# Mutating a nanobody against glutathione transferase GstA

A cysteine sits among aromatic and basic side chains at this site on GstA, a glutathione transferase from Pseudomonadota. The binder is a nanobody, numbered sequentially rather than by an antibody scheme. All structures and binding effects here come from computation, not experiment.

Target: MKLYYAPSTCSLAPHIALREFRQEFSLVKFDMRTRLLDNGTDLFSVNGKGMVPVLELDDGQRLTEVAAILQCIADLTPQAHPRSDDPLWKYRVMEWLNFIATEIHKIFWPIFHGGAEDENAKARQKLAQSFAWAAGQLGDRPYLMGEHFSVVDAYFFVVLNWAKPGGVDLSAWPALGDHMRRMRERPAVADAMRAEGLLR

Starting nanobody: QVQLQESGGGLVQAGGSLRLSCAASGSSFSRYYFGWYRQAPGKQRELLASITNGGETNYADSVKDRFTISRDNAKNTVYLQINSLKPEDTAVYYCNSFLFSLTGSSESYWGQGTQVTVSS

Co-folded model of the target and the binder:
């Protein structure tokens, strides 16, 4: 498999997931300066939406959208995930991935794309509401789905790291800071961040 | 929002030159990266040249000795000088503005294109 990525972006979430589930993959980096991928191809030729991540499967098929990619990675190694007696388990994963995508990830867009001051202030208020909800759901648990890491935590970790550059103060929700520290202590997370040049 | 309008295309003989212009309307021109693309009938859109907000340029190998991208932030305009034109350069030429962020998404706008036709 190949993961098309750019450092510090949402593409870190599937990068973490691929390492956590010990998948065989290679990285293809997007360079914003050249507008080319490391393999010399144009990003729009790989994904017409002009976005990362893109996961290329071994048969050459390409998946886009963080939530769909994360669900695909989770389904490739069902034995590496803790199974639950909950018949809705898969849909609870989807529910979290969609919440993060629509109520956190998308809400950051105007902040990072030069939105007007009032637009950015509204986005920060909405982010605060979404983070407050997620902190309440996390509670004292180590991960969003309970006692074990899931692909939901990979996505959540990435959007939490955007809070500081996005001007959202997480100190109101200590549980979110605890989750971020716990994620950074995971070997697969550290390895992913180091490979992207985000750690020493 | 940014709107882009290309001009300067037309019919030219092989070996000739054209200067394409891309006028941008809207705020924040100086923050965007820009690119020139072309698309011939039945082919995929091809990136030819790009320029960063700081003026750093990059070119496709097929055109790097013949094409030059530049920008004028005072006039909110991007240029593509296309020299030593060949019949194979016949295509619609598009300007694209681009900003890429932590969200993994590009903020991207396309012009309507300008036709370049190179006769033998």
């Amino acid at each position: 498999m190949k993961l098309y990525y750019a450092p510090s972006t949402c593409s870190l979430a599937p990068h973490i997931a691929l390492r956590e589930f010990r998948q065989e993959f290679s990285l293809v980096k997007f360079d914003m300066r050249t507008r080319l991928l490391d393999n010399g191809t144009d990003l729009f030729s790989v994904n017409g939406k002009g976005m990362v991540p893109v996961l290329e499967l071994d048969d050459g098929q390409r998946l886009t959208e963080v939530a769909a990619i994360l669900q695909c990675i989770a389904d490739l190694t069902p034995q590496a995930h803790p199974r639950s007696d909950d018949p809705l388990w898969k849909y609870r994963v989807m529910e979290w991935l969609n919440f993060i995508a629509t109520e956190i990830h998308k809400i950051f867009w105007p902040i990072f794309h030069g939105g007007a001051e009032d637009e950015n202030a509204k986005a920060r208020q909405k982010l605060a509401q979404s983070f407050a909800w997620a902190a309440g759901q996390l509670g004292d648990r180590p991960y969003l789905m309970g006692e074990h890491f899931s692909v939901v935590d990979a996505y959540f970790f990435v959007v939490l790291n955007w809070a500081k550059p996005g001007g959202v103060d997480l100190s109101a929700w200590p549980a979110l800071g605890d989750h971020m520290r716990r994620m950074r202590e995971r070997p697969a997370v550290a390895d992913a961040m180091r490979a992207e040049g985000l750690l020493r | 929002q940014v709107q882009l309008q290309e001009s300067g295309g037309g019919l030219v003989q092989a070996g000739g030159s054209l200067r394409l212009s891309c006028a941008a309307s809207g705020s924040s021109f100086s923050r965007y990266y820009f690119g020139w693309y072309r698309q011939a009938p039945g082919k995929q859109r091809e990136l030819l040249a790009s320029i960063t907000n700081g003026g750093e340029t990059n070119y496709a190998d097929s055109v790097k000795d013949r094409f030059t991208i530049s920008r004028d932030n005072a006039k909110n305009t991007v240029y593509l000088q296309i020299n030593s034109l060949k019949p194979e350069d016949t295509a619609v030429y598009y300007c694209n503005s681009f900003l890429f962020s932590l969200t993994g998404s590009s903020e991207s706008y396309w012009g309507q294109g300008t036709q370049v036709t190179v006769s033998s």

Each step mutates the incumbent, the best design so far, and is compared with it.

## Step 1: N96S and L99V

In the binder's CDR3, Asn96 hydrogen-bonds to target Arg35 and Leu99 rests against target His113. If I introduce N96S and L99V, does predicted binding go down?

Result: Yes, it drops. Both shorter side chains only graze their partners, so lost reach is a likely cause, though either mutation could be responsible.

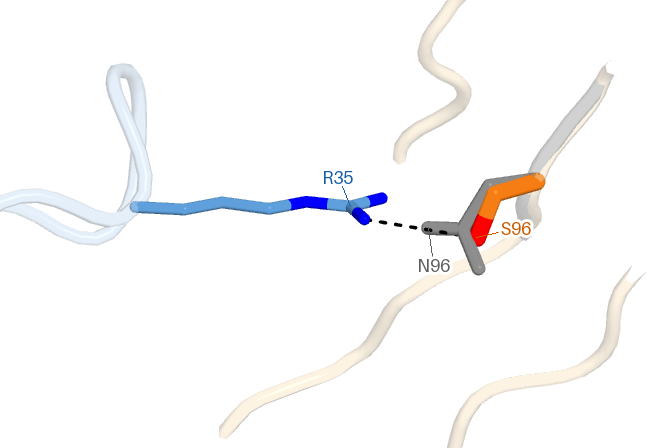
N96S near target Arg35, with the old side chain gray, the new one orange and the target blue. Only one of the repeated predictions is pictured each time, with dashes for its possible hydrogen bonds; the description keeps to bonds found in a majority of the models.

## Step 2: F100D

Binder Phe100, in CDR3, nestles among target Ala6, Phe30, Met32 and Val52. Does F100D favor or disfavor modelled binding?

Result: It strongly disfavors binding. No reliable pose emerges, probably because a small, charged aspartate cannot replace a ring in this greasy pocket.

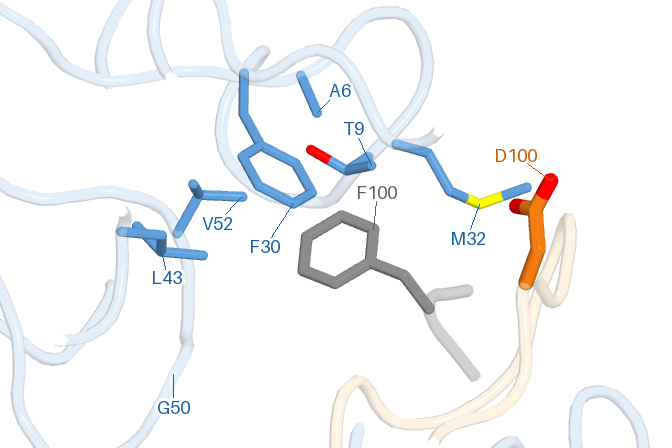
F100D laid onto the earlier pose, near target Ala6, Phe30, Met32 and Val52.

## Step 3: N58E and N96Q

Binder Asn58, in CDR2, touches target Thr34, while binder Asn96 bonds to target Arg35. Is the N58E/N96Q variant a stronger predicted binder?

Result: No, it binds about as well, and the incumbent stays. Binder Glu58 meets target Arg33, but binder Gln96 and Tyr37 lose their hold on target Arg35. Gains and losses may cancel.

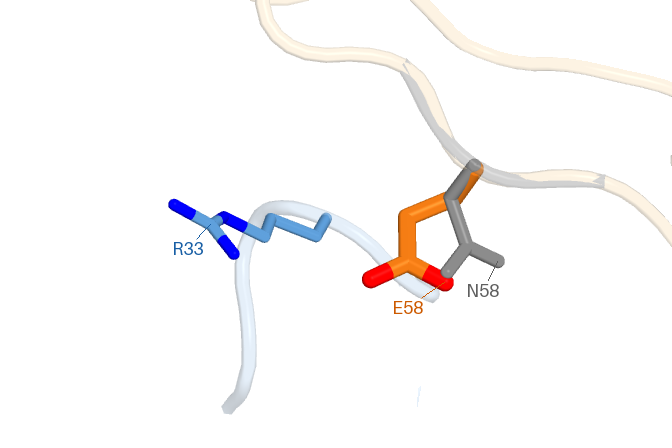
N58E beside target Arg33.

## Step 4: S50V and F98L

Binder Ser50, in CDR2, skims target Arg33, Thr34 and Arg35; binder Phe98, in CDR3, contacts target Phe30, Arg35 and Phe44. Rate S50V with F98L for predicted binding: helps, hurts or neutral?

Result: Neutral, so neither is kept. Both new side chains lie against target Arg35, perhaps making up for the aromatic contacts lost at position 98.

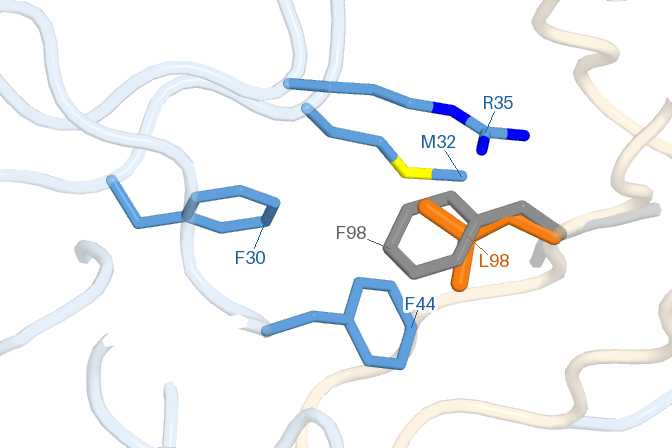
F98L among target Phe30, Arg35 and Phe44.

## Step 5: Y33E, S106D and E107M

Binder Tyr33, in CDR1, touches target Met32. In CDR3, Ser106 hydrogen-bonds to the backbone of target Gly50 and Glu107 leans on target Trp109. Would Y33E, S106D and E107M make modelled binding worse or better?

Result: Worse. Binder Asp106 now meets target Trp109 and binder Met107 meets target Lys49, while the bonds to target Gly50 and Val52 vanish. A shifted loop may be responsible, as may charged Glu33, which scarcely reaches the target's methionine.

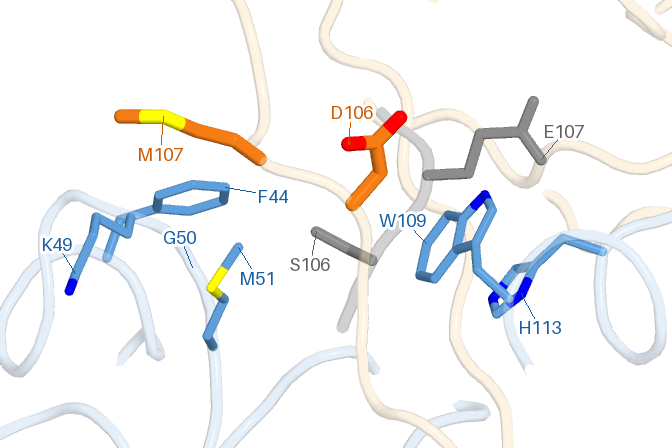
S106D and E107M near target Lys49, Gly50 and Trp109.

## Step 6: S106G

Binder Ser106 holds target Gly50 through both backbone and side chain. If I introduce S106G alone, does predicted binding fall?

Result: No, it holds steady, and the incumbent stays. Glycine gives up those hydrogen bonds, suggesting they contribute little.

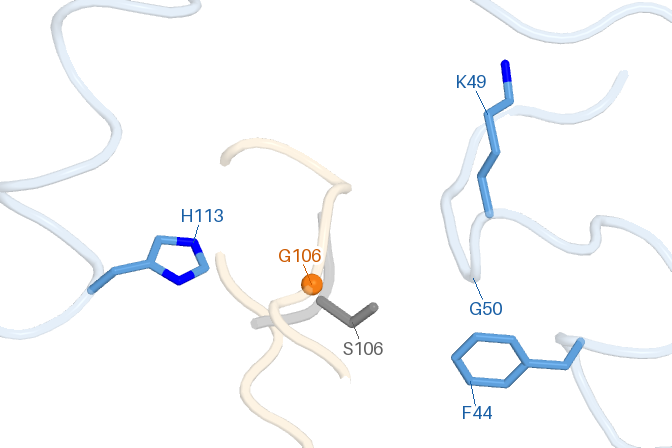
S106G near target Lys49 and Gly50.

## Step 7: F98L

Binder Phe98 lies against target Phe30, Arg35 and Phe44. Does F98L on its own favor or disfavor computed binding?

Result: It favors binding and is carried forward. Leucine keeps target Phe30 and Arg35, while binder Tyr33 and Leu47 gain contacts with that arginine. A slimmer side chain may let its neighbors settle closer. By comparison, S50V seems to offset this benefit in step 4.

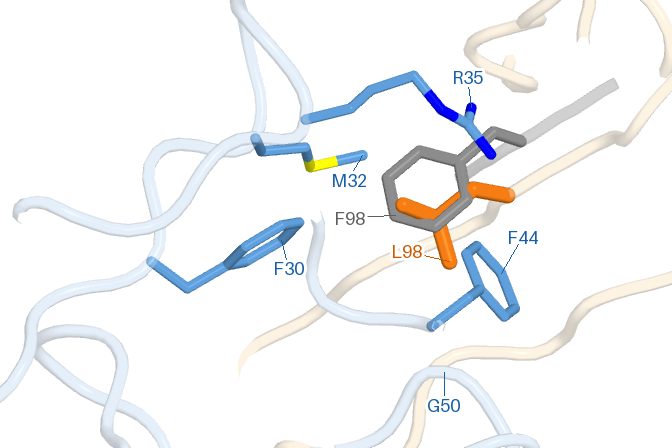
F98L beside target Phe30, Arg35 and Phe44.

## Step 8: F34V and G35S

Binder Phe34 and Gly35, in CDR1, only brush target Arg35. Is the F34V/G35S variant predicted to bind more strongly?

Result: No, it is weaker. Binder Ser35 gains a hydrogen bond to the arginine, but binder Tyr37 loses its own. The new bond may merely replace an old one, and shrinking Phe34 could disturb the nanobody's core.

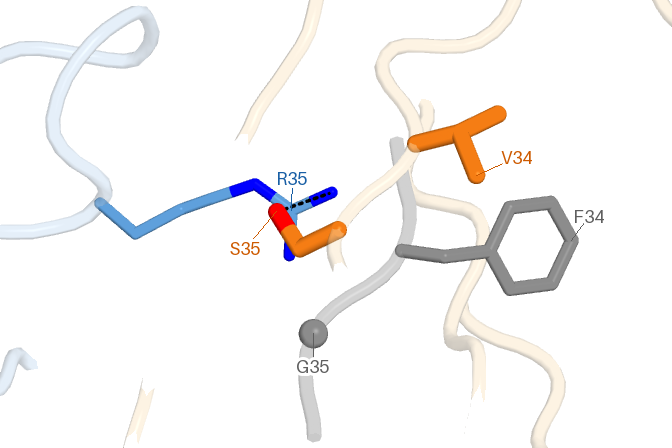
F34V and G35S beside target Arg35.

## Step 9: S101G, L102W and S105D

In CDR3, binder Ser101 hydrogen-bonds to target His113. Binder Leu102 touches target Ser8, Phe112, Trp162 and Pro165 and bonds to the backbone of target Cys10. Binder Ser105 makes only glancing contacts. Do S101G, L102W and S105D help predicted binding, hurt it or leave it unchanged?

Result: They help, and all join the incumbent. Binder Asp105 forms a salt bridge with target Lys106 and a hydrogen bond with target His105. Binder Trp102 sits against target Phe112, Trp162 and Pro165, and binder Gly101 holds target His113 through its backbone. Charge pairing and aromatic packing are both plausible reasons, but neither is isolated.

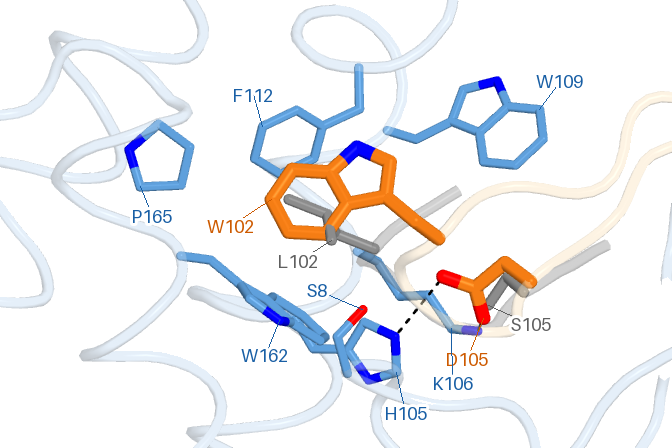
L102W and S105D near target His105, Lys106, Phe112 and Trp162.

## Step 10: G101P and W102F

Binder Gly101 bonds to target His113, and binder Trp102 occupies the target's Phe112, Trp162 and Pro165 patch. Hypothetically, would G101P with W102F make predicted binding worse or better?

Result: Better, and both are kept. Binder Pro101 rests against target His113. Binder Phe102 retains the patch and adds backbone hydrogen bonds with target Ser8 and Thr9. Proline may stiffen the loop, or the smaller ring may seat more easily.

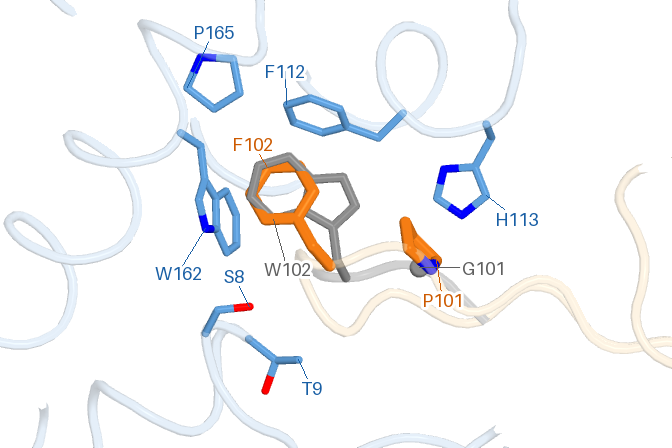
G101P and W102F near target Ser8, Thr9, His113 and Trp162.

## Step 11: P101S and S106Y

Binder Pro101 contacts target His113, and binder Ser106 bonds to target Gly50. If I introduce P101S and S106Y, does modelled binding go down?

Result: Yes, sharply. Binder Ser101 lets go of the histidine. Binder Tyr106 reaches target Phe30, Met32 and Val52, while binder Phe100 loses target Ala6 and Phe30. The tyrosine may compete for Phe100's pocket, though losing proline could also matter.

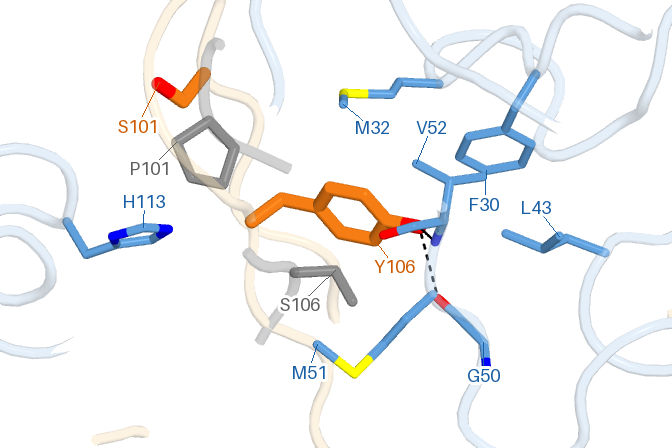
P101S and S106Y near target Phe30, Met32, Val52 and His113.

## Step 12: F102P

Binder Phe102 covers target Phe112, Trp162 and Pro165 and bonds to target Ser8 and Thr9. Does F102P favor or disfavor predicted binding?

Result: It heavily disfavors binding. Proline keeps only a faint contact with target Ser8. It lacks both a backbone NH and the reach of leucine, tryptophan or phenylalanine, which probably explains the loss.

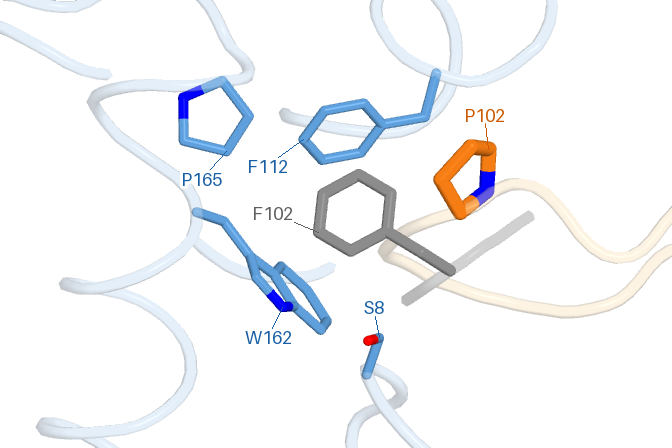
F102P near target Ser8, Phe112, Trp162 and Pro165.

## Step 13: L98V

Binder Leu98 lies along target Arg35. Is the L98V variant expected to be a stronger binder?

Result: No, it is far weaker. Valine hardly reaches the arginine, and binder Asn96 and Phe102 lose backbone hydrogen bonds. With phenylalanine also trailing leucine, this position seems to need intermediate size, and valine's branching near the backbone may distort the loop.

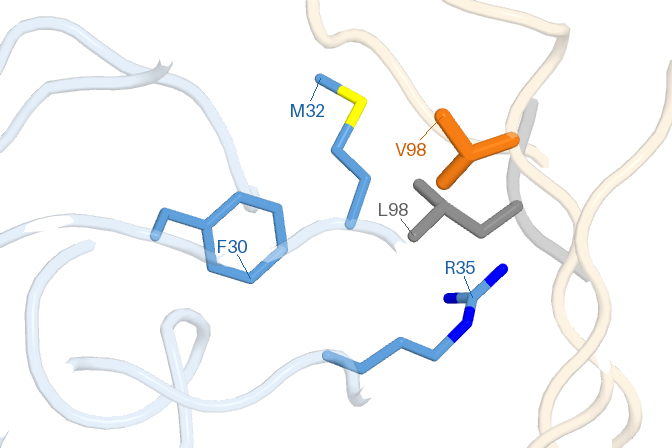
L98V near target Phe30, Met32 and Arg35.

## Step 14: T103L and D105E

Binder Thr103, in CDR3, bonds to the backbone of target Cys10 and touches target Phe112 and Trp162. Binder Asp105 engages target His105, Lys106, Trp109 and His113. Rate T103L with D105E for computed binding: helps, hurts or neutral?

Result: Hurts, badly. Binder Leu103 meets target Trp162 and Pro165 but loses Cys10. Binder Glu105 keeps the salt bridge but loses target Trp109 and His113. Either larger side chain might push the loop out of place.

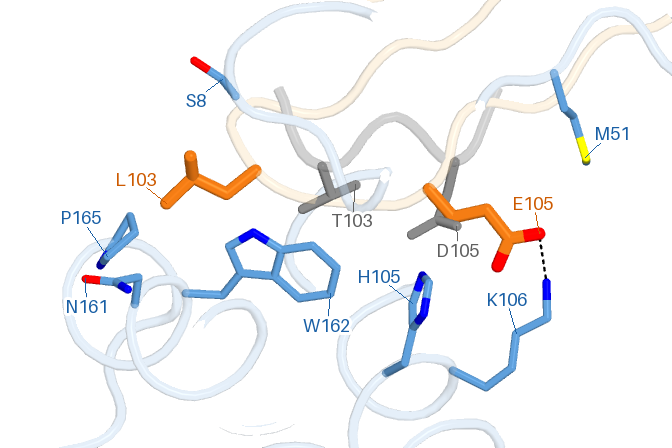
T103L and D105E near target His105, Lys106, Trp162 and Pro165.

## Step 15: N96W

Binder Asn96 bonds to target Arg35 and touches target Phe44. Would N96W make predicted binding worse or better?

Result: Much worse, with no dependable pose. Serine and glutamine also lose the arginine bond, yet still dock, so tryptophan's bulk is the likelier problem.

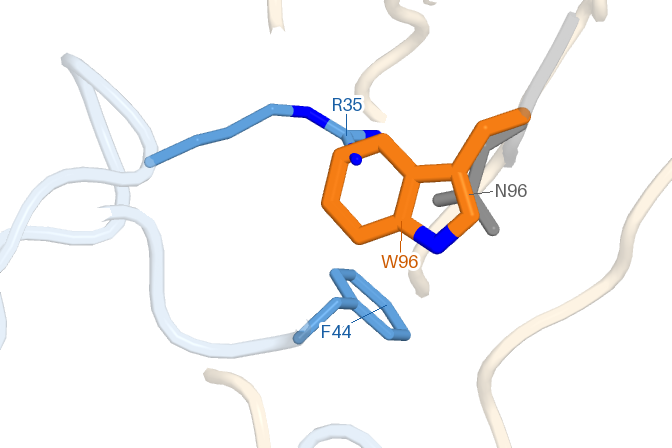
N96W laid onto the earlier pose, near target Arg35 and Phe44.

## What this target wants

The best design comes from step 10. It carries F98L, S101P, L102F and S105D, has a confidently modelled interface and is predicted to bind far better than the start.

Final nanobody: QVQLQESGGGLVQAGGSLRLSCAASGSSFSRYYFGWYRQAPGKQRELLASITNGGETNYADSVKDRFTISRDNAKNTVYLQINSLKPEDTAVYYCNSLLFPFTGDSESYWGQGTQVTVSS

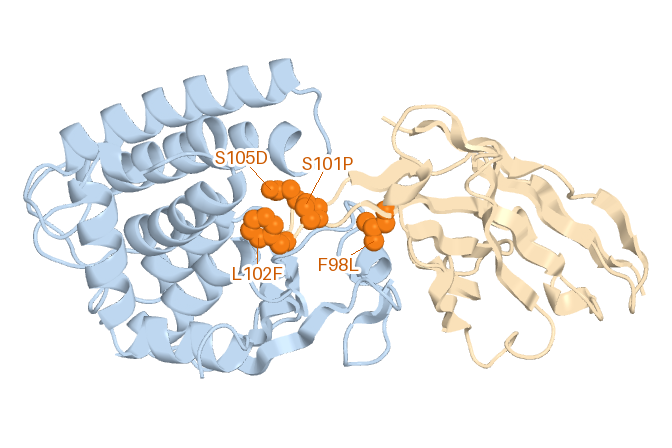
The final complex, with the target pale blue, the binder pale orange and the changed side chains as orange spheres.

The predictions favor an interface carried mainly by CDR3. Binder Phe100 suits the hydrophobic pocket around target Ala6, Phe30 and Met32. Binder position 102 wants a sizeable nonpolar side chain against target Phe112, Trp162 and Pro165, with a backbone free to hydrogen-bond. Around target Arg35, the favored binder residues are medium-sized Leu98 and the hydrogen-bonding Asn96 and Tyr37.

With less certainty, since they change only in combinations, the predictions favor binder Pro101 against target His113, compact Thr103 beside target Cys10, and short, acidic Asp105 facing target His105 and Lys106. In the binder, they argue against aspartate at 100, proline at 102, valine at 98, tryptophan at 96 and, tentatively, a large ring at 106.